# Changing a minibinder against a Gemmatimonadaceae four-helix bundle protein

Target, a four-helix bundle protein from a Gemmatimonadaceae bacterium: MEIWQRAHAMAMDVHRASGRMRGATHVSLRNQLVRAAMSVPTNIVEGRAQRTEPDFRRFLGYAVASLDEVEYHLIVARDIKAMKDPDFRSLLAQVTLIRKQTHALIKKLKPAATSQKSR

Starting binder, 67 residues: SRRRRERRLAARFMRSLRRRFERILERLAGSSSSSFVGFLDMSAEELREMAERMLEAYSRLFRDLLA

In silico complex, binder last:
């Protein structure tokens, strides 16, 4: 699974970059970033293990939400200078690609038979 | 302290991850076929190996955070 492999690699890269975010003032941000990053591939794998396409699609939605969390934390980390530009640019590019590929996969999967929109 | 709170959050997150991966592995072991999504080129065995690798890697990473 190509998006899974990219998401897992991104999570590993986030962990490596988080090691360069040393300092007591960044502990919460660093840990939130790492947890969000690990949630992306976890949701993809858990979705793949589902029995139906609508369920897989739902978990890919959770993966997209986790990708948005990673992006938010990356932006904050750059803005408060907890993360240097090369790390930020590299990780943001990975997040953007995975999001695009995840959305493409979501479009290929059948939605639930009833309305896709729960309101 | 903040460091103690962060260790508790990390431990809770890791326990949740372990339970999720254990459920995934159990589901894959109990299924004779899991080709629910026929356009993915991955066997149940490959997915199982991937989940095991992820659980090991993530456990190691959180061990570092808990130290």
């Amino acid at each position: 699974m190509e998006i899974w492999q990219r998401a897992h690699a991104m999570a590993m890269d986030v962990h490596r970059a988080s090691g360069r975010m040393r300092g007591a003032t960044h502990v919460s941000l660093r840990n939130q970033l790492v947890r969000a990053a690990m949630s992306v591939p976890t949701n993809i794998v858990e979705g793949r293990a589902q029995r139906t396409e609508p369920d897989f699609r739902r978990f890919l939605g959770y993966a997209v939400a986790s990708l948005d969390e990673v992006e938010y934390h990356l932006i904050v980390a750059r803005d408060i200078k907890a993360m240097k530009d090369p790390d930020f640019r590299s990780l943001l590019a990975q997040v953007t690609l995975i999001r695009k590929q995840t959305h493409a996969l979501i479009k290929k999967l059948k939605p639930a038979a009833t309305s896709q929109k729960s309101r | 302290s903040r460091r103690r709170r962060e260790r508790r959050l990390a431990a809770r997150f890791m326990r949740s991850l372990r339970r999720r991966f254990e459920r995934i592995l159990e589901r894959l072991a109990g299924s004779s076929s899991s080709s629910f999504v026929g356009f993915l080129d991955m066997s149940a065995e490959e997915l199982r190996e991937m989940a095991e690798r992820m659980l090991e890697a993530y456990s190691r990473l959180f061990r570092d955070l808990l130290a």

The binder has two helices joined by a loop. Its helices lie along a target surface that includes Trp4, His8, Met12 and the stretch from Arg35 to Glu46, while its loop reaches target Arg48 and Phe56. Every structure here, and every gain, loss or lack of effect, is computed rather than measured.

Each trial changes binder residues in the template, the best design so far, and is compared with it.

## Trial 1

What follows from tryptophan in place of Val37 and asparagine in place of Leu61?

Result: The pair is predicted to impair binding. In the loop, Trp37 reaches target Arg48, Thr52 and Phe56. On helix 2, polar Asn61 keeps target His15 but loses Met12 and Met38. That lost hydrophobic contact may be the cost, though neither change is tested alone.

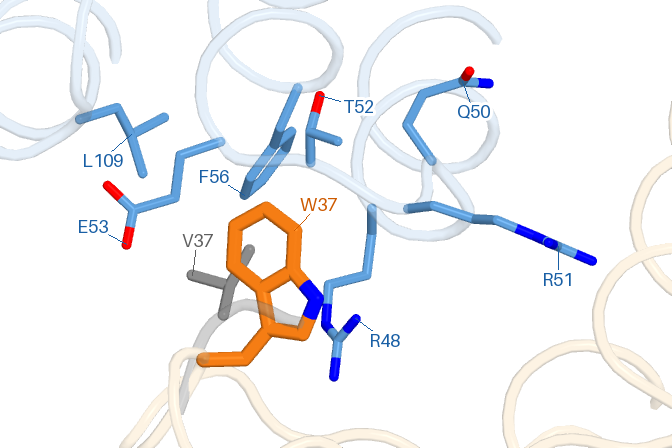
Tryptophan in place of Val37 near target Arg48, Thr52 and Phe56, with the old side chain gray, the new one orange and target residues blue. Dashes in these pictures mark polar contacts in a single prediction; the description keeps to bonds found in a majority of the models.

## Trial 2

What about valine in place of Leu28 and isoleucine in place of Met50?

Result: The predicted effect is positive, and both enter the template. Position 28, on helix 1, makes no lasting target contact before or after. On helix 2, Ile50 keeps target Trp4 and adds Val45. A branched hydrophobic side chain may suit this nonpolar patch, but the credit cannot be divided.

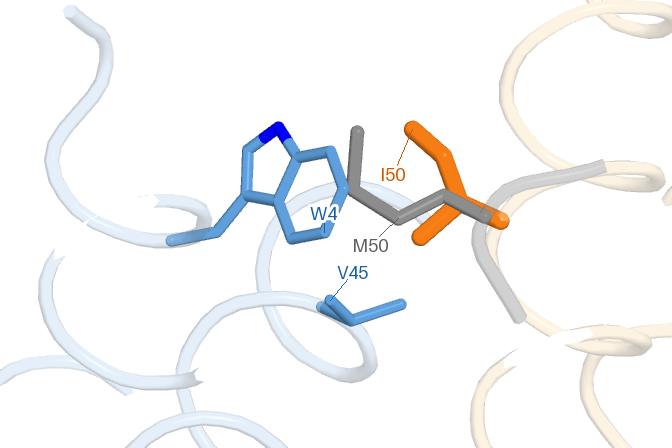
Isoleucine in place of Met50, beside target Trp4 and Val45.

## Trial 3

What does alanine in place of Leu17 do?

Result: It is predicted to destabilize the complex greatly. Leu17, on helix 1, rests against target Thr42, which alanine cannot reach. Binder Tyr58 also loses its hydrogen bond to target His8, so the leucine probably supports neighboring contacts too.

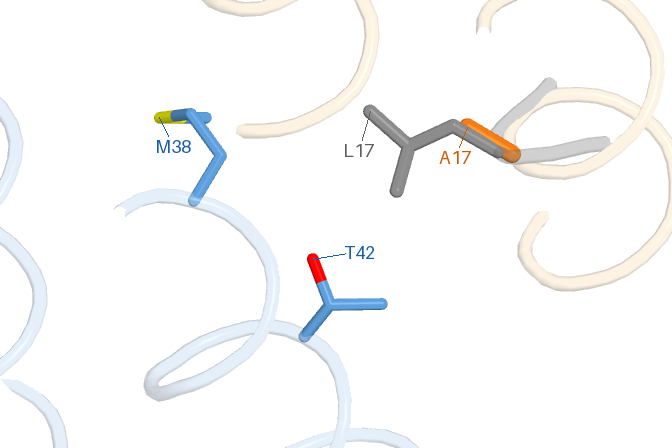
Alanine in place of Leu17, near target Met38 and Thr42.

## Trial 4

How does the loop take tyrosine in place of both Val37 and Phe39?

Result: The predicted effect is negative. Tyr37 hydrogen-bonds to the backbone of target Thr52 and touches Arg48 and Phe56, while Tyr39 keeps target Leu109 and bonds to Glu53. However, binder Tyr58 loses its hold on target His8, which may outweigh these gains.

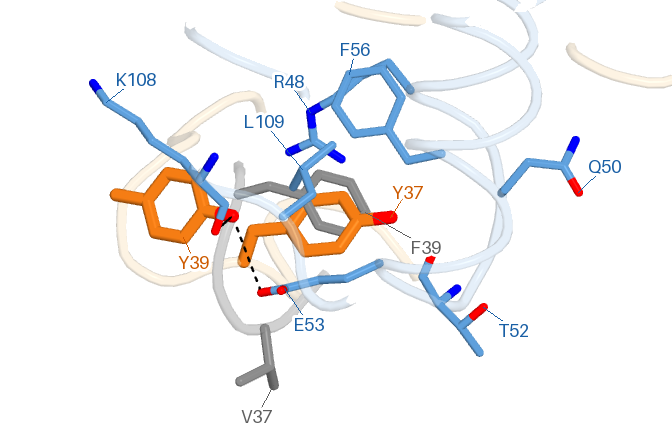
Tyrosine in place of Val37 and Phe39, near target Thr52, Glu53, Phe56 and Leu109.

## Trial 5

What happens with tyrosine in place of Arg20?

Result: This is predicted to impair binding severely. Arg20, on helix 1, hydrogen-bonds to target Asn43 and forms a salt bridge with Glu46. Uncharged tyrosine cannot make that bridge, which may be why the variant has no reliable placement on the target.

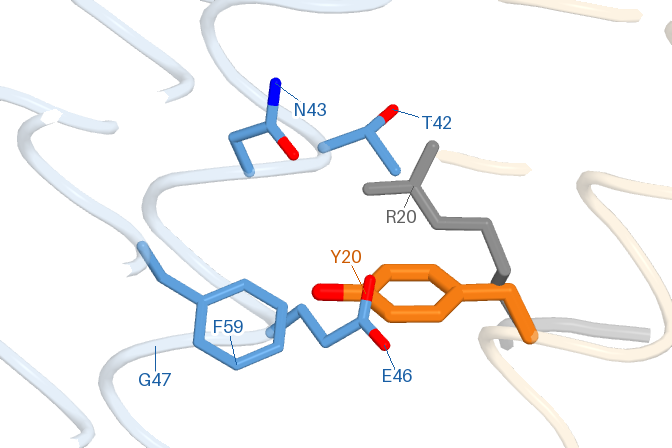
Tyrosine in place of Arg20, laid onto the earlier design's pose near target Asn43 and Glu46.

## Trial 6

And tyrosine in place of Arg20 together with arginine in place of Phe39?

Result: The predicted effect is strongly negative, and the binder's placement is again uncertain. Arg39 puts a charge where the loop's ring met hydrophobic target Leu109. Since Tyr20 alone does comparable harm, the arginine's own effect is unknown.

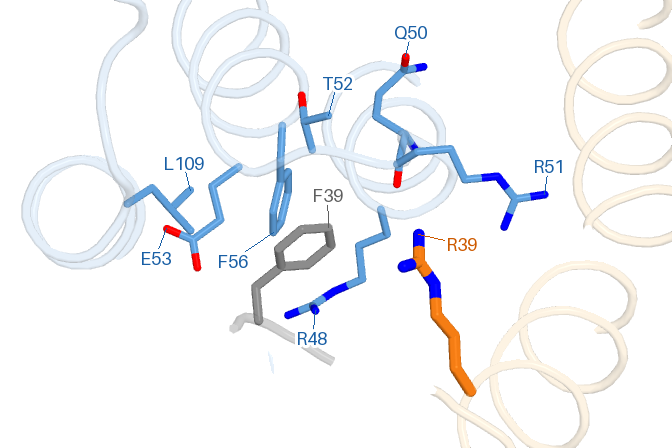
Arginine in place of Phe39, laid onto the earlier design's pose near target Phe56 and Leu109.

## Trial 7

What comes of alanine in place of Leu47?

Result: The change is predicted to destabilize the complex sharply. Leu47, on helix 2, lies against target Arg48 and Ala49, whereas alanine holds neither. Binder Met42 also loses target Arg48, and binder Met54 leaves target Trp4 and Val45, suggesting that leucine's bulk braces this region.

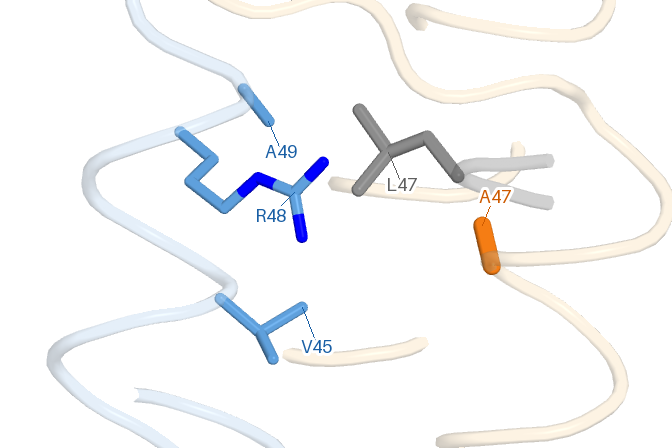
Alanine in place of Leu47, near target Val45, Arg48 and Ala49.

## Trial 8

How does helix 2 take leucine in place of Met54 and valine in place of Leu61?

Result: Together they are predicted to improve binding, and the template takes both. Leu54 meets target His8, where methionine touched Trp4, Pro41 and Val45. The smaller Val61 keeps target Met12, His15 and Met38, and binder Glu6 gains a salt bridge with target Arg35. Shorter hydrophobic side chains may seat the helix better, though neither change is isolated.

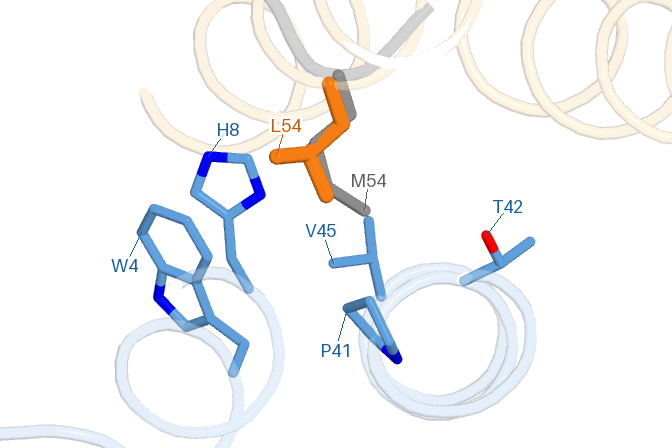
Leucine in place of Met54, among target Trp4, His8, Pro41 and Val45.

## Trial 9

What about aspartate in place of Val37 and isoleucine in place of Val61?

Result: The pair is predicted to destabilize the complex. In this template, Val37 touches target residues Arg51 to Glu53 and Phe56, with a backbone hydrogen bond to Gln50. Asp37 loses all this, perhaps repelled by target Glu53. Ile61 keeps valine's partners, but the bridge from binder Glu6 to target Arg35 disappears. Either change could be responsible.

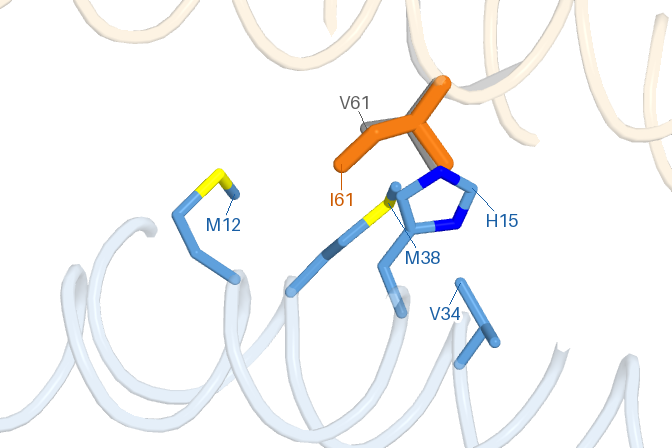
Isoleucine in place of Val61, beside target Met12, His15 and Met38.

## Trial 10

What does alanine in place of Ile24 do?

Result: It is predicted to stabilize the complex and joins the template. Ile24, on helix 1, touches target Val45, Glu46 and Ala49, while alanine only grazes Ala49. Binder Val28 now reaches target Ala49, and binder Arg27 meets target Gln50. Less bulk may let this end of the helix settle closer.

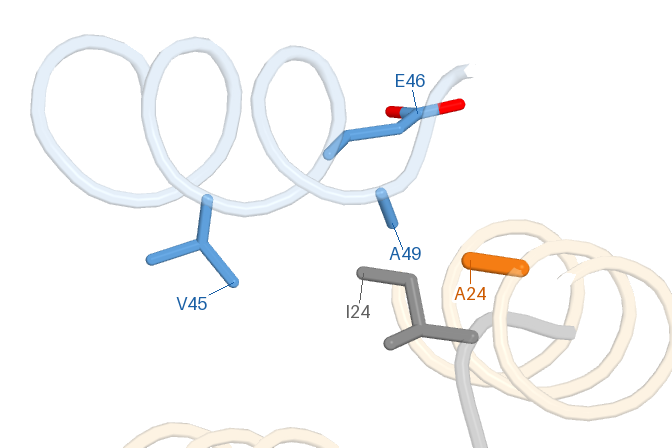
Alanine in place of Ile24, near target Val45, Glu46 and Ala49.

## Trial 11

What follows from valine in place of Ala10 and histidine in place of Phe36?

Result: The predicted effect is strongly negative. Position 10, on helix 1, only brushes target Arg35 before and after, and neither residue at loop position 36 holds the target. The contacts do not explain the loss.

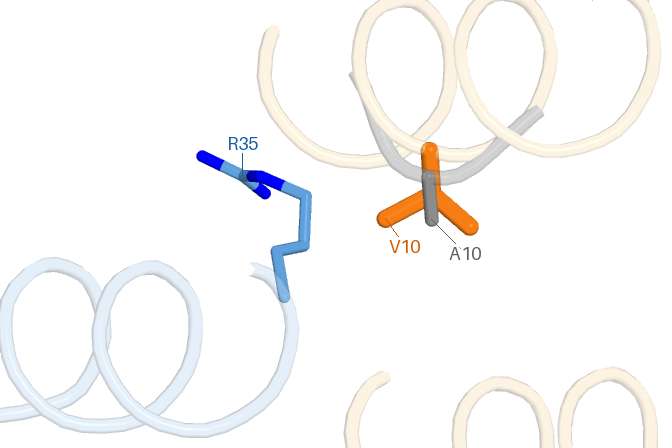
Valine in place of Ala10, near target Arg35.

## Trial 12

How does the design fare with histidine in place of Phe36 and alanine in place of Val37?

Result: Predicted binding is essentially unchanged, and the template stays. Neither loop position now has a lasting target contact, with old or new residues, which probably explains the tolerance.

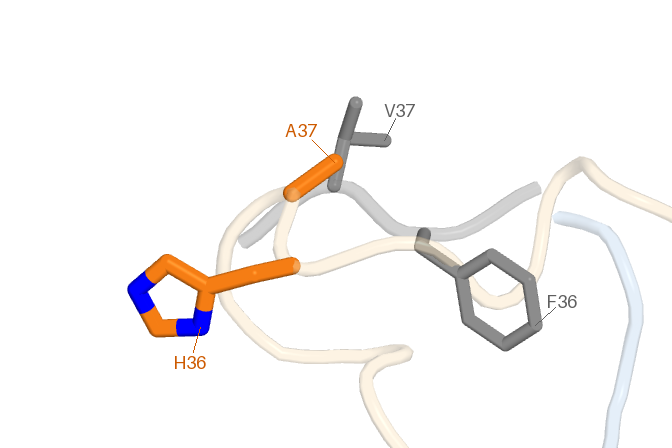
Histidine in place of Phe36 and alanine in place of Val37, with the old binder laid onto the new pose and no target residue close enough to draw.

## Trial 13

What happens with arginine in place of Ser31?

Result: The predicted effect is neutral, so the change is not kept. In the loop, Ser31 skims target Arg51, whereas arginine hydrogen-bonds to the backbone of target Arg48 and Gln50. Pinning down a long, flexible side chain may cost as much as those bonds return.

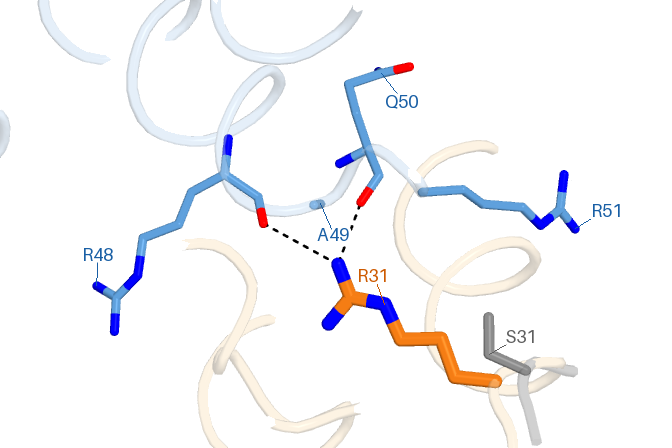
Arginine in place of Ser31, near target Arg48, Gln50 and Arg51.

## Trial 14

What comes of histidine in place of Tyr58?

Result: This is predicted to impair binding greatly. Tyr58, on helix 2, hydrogen-bonds to target His8 and nestles against Met12, Met38 and Thr42. Histidine keeps only Met38, and binder Glu6 loses target Asn31 and Arg35. The smaller ring seems too short to span the site.

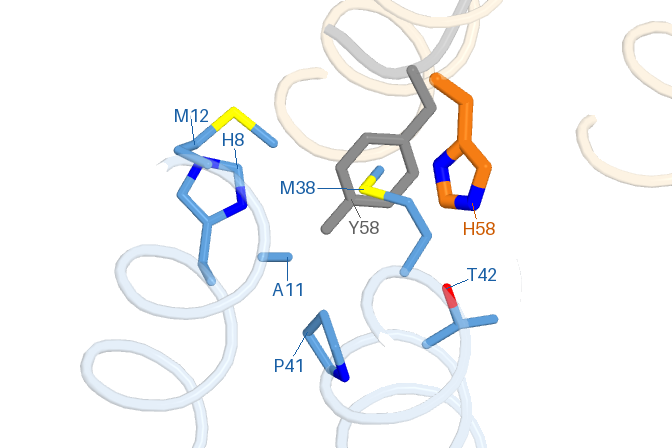
Histidine in place of Tyr58, among target His8, Met12, Met38 and Thr42.

## Trial 15

What does histidine in place of Phe36 do alone?

Result: Predicted binding stays about level, and the template stands. Neither ring engages the target. This points to Val10 as the source of the loss in trial 11, perhaps because valine suits a helix less well than alanine.

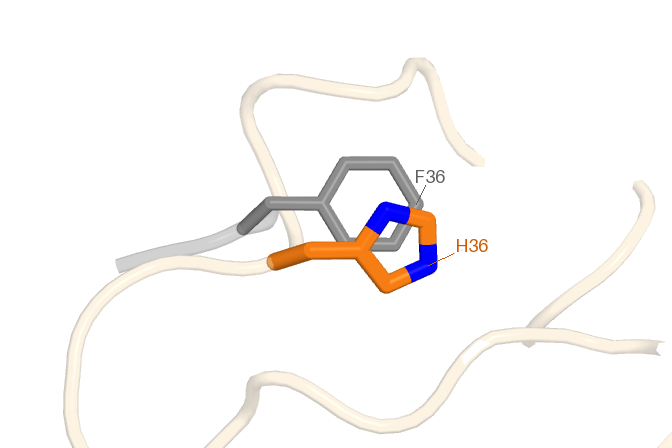
Histidine in place of Phe36, with no target residue close enough to draw.

## Trial 16

What about leucine in place of Phe21 with histidine in place of Tyr58?

Result: The pair is predicted to destabilize the complex greatly. On helix 1, Leu21 keeps target Val45 but loses Thr42. His58 hydrogen-bonds to target Thr42 yet again gives up His8 and Met12, and the binder shifts. Since His58 is very harmful alone, leucine's share is unclear.

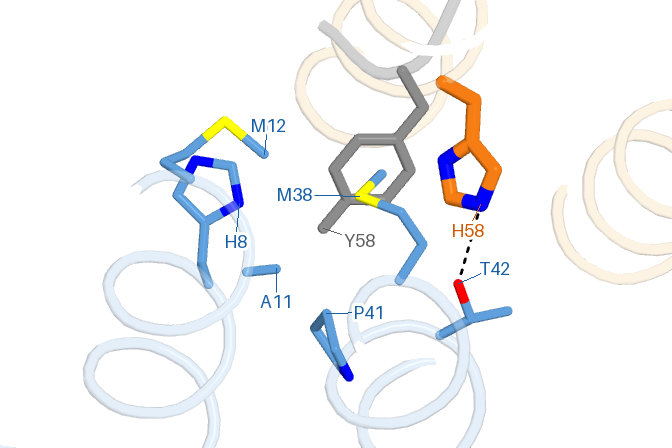
Histidine in place of Tyr58, near target His8, Met38 and Thr42.

## The final design

The best design comes from trial 10 and carries Ala24, Val28, Ile50, Leu54 and Val61. It is predicted to bind far better than the start, with a confidently modelled interface.

Final binder: SRRRRERRLAARFMRSLRRRFERALERVAGSSSSSFVGFLDMSAEELREIAERLLEAYSRVFRDLLA

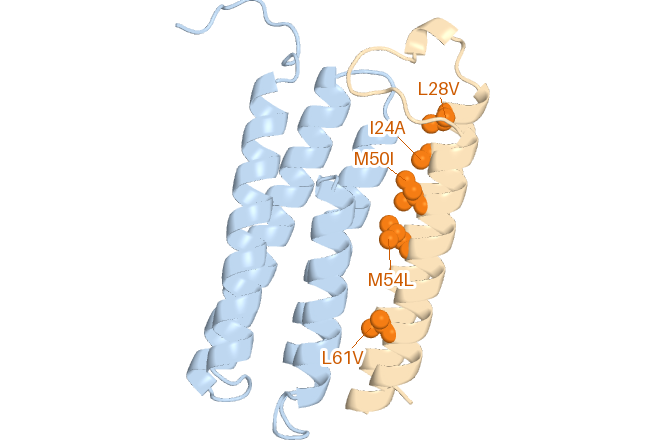
The final complex, with the target pale blue, the binder pale orange and side chains that differ from the start as orange spheres.

## What this target wants

The predictions favor arginine at binder position 20, paired with target Asn43 and Glu46, and tyrosine at 58, reaching target His8 between the methionines. They favor leucine's bulk at 17, against target Thr42, and at 47, although Leu47 has no lasting target contact in the final model. Position 24 does better with alanine than isoleucine.

On helix 2, branched hydrophobic side chains are favored, with evidence only from paired changes: Ile50 against target Trp4 and Val45, Leu54 against target His8, and Val61 against target Met12, His15 and Met38.

The predictions argue against tyrosine at 20, histidine at 58, alanine at 17 or 47, and probably valine at 10. Added loop contacts, from arginine at 31 or aromatic rings at 37, bring no predicted gain in the variants tried.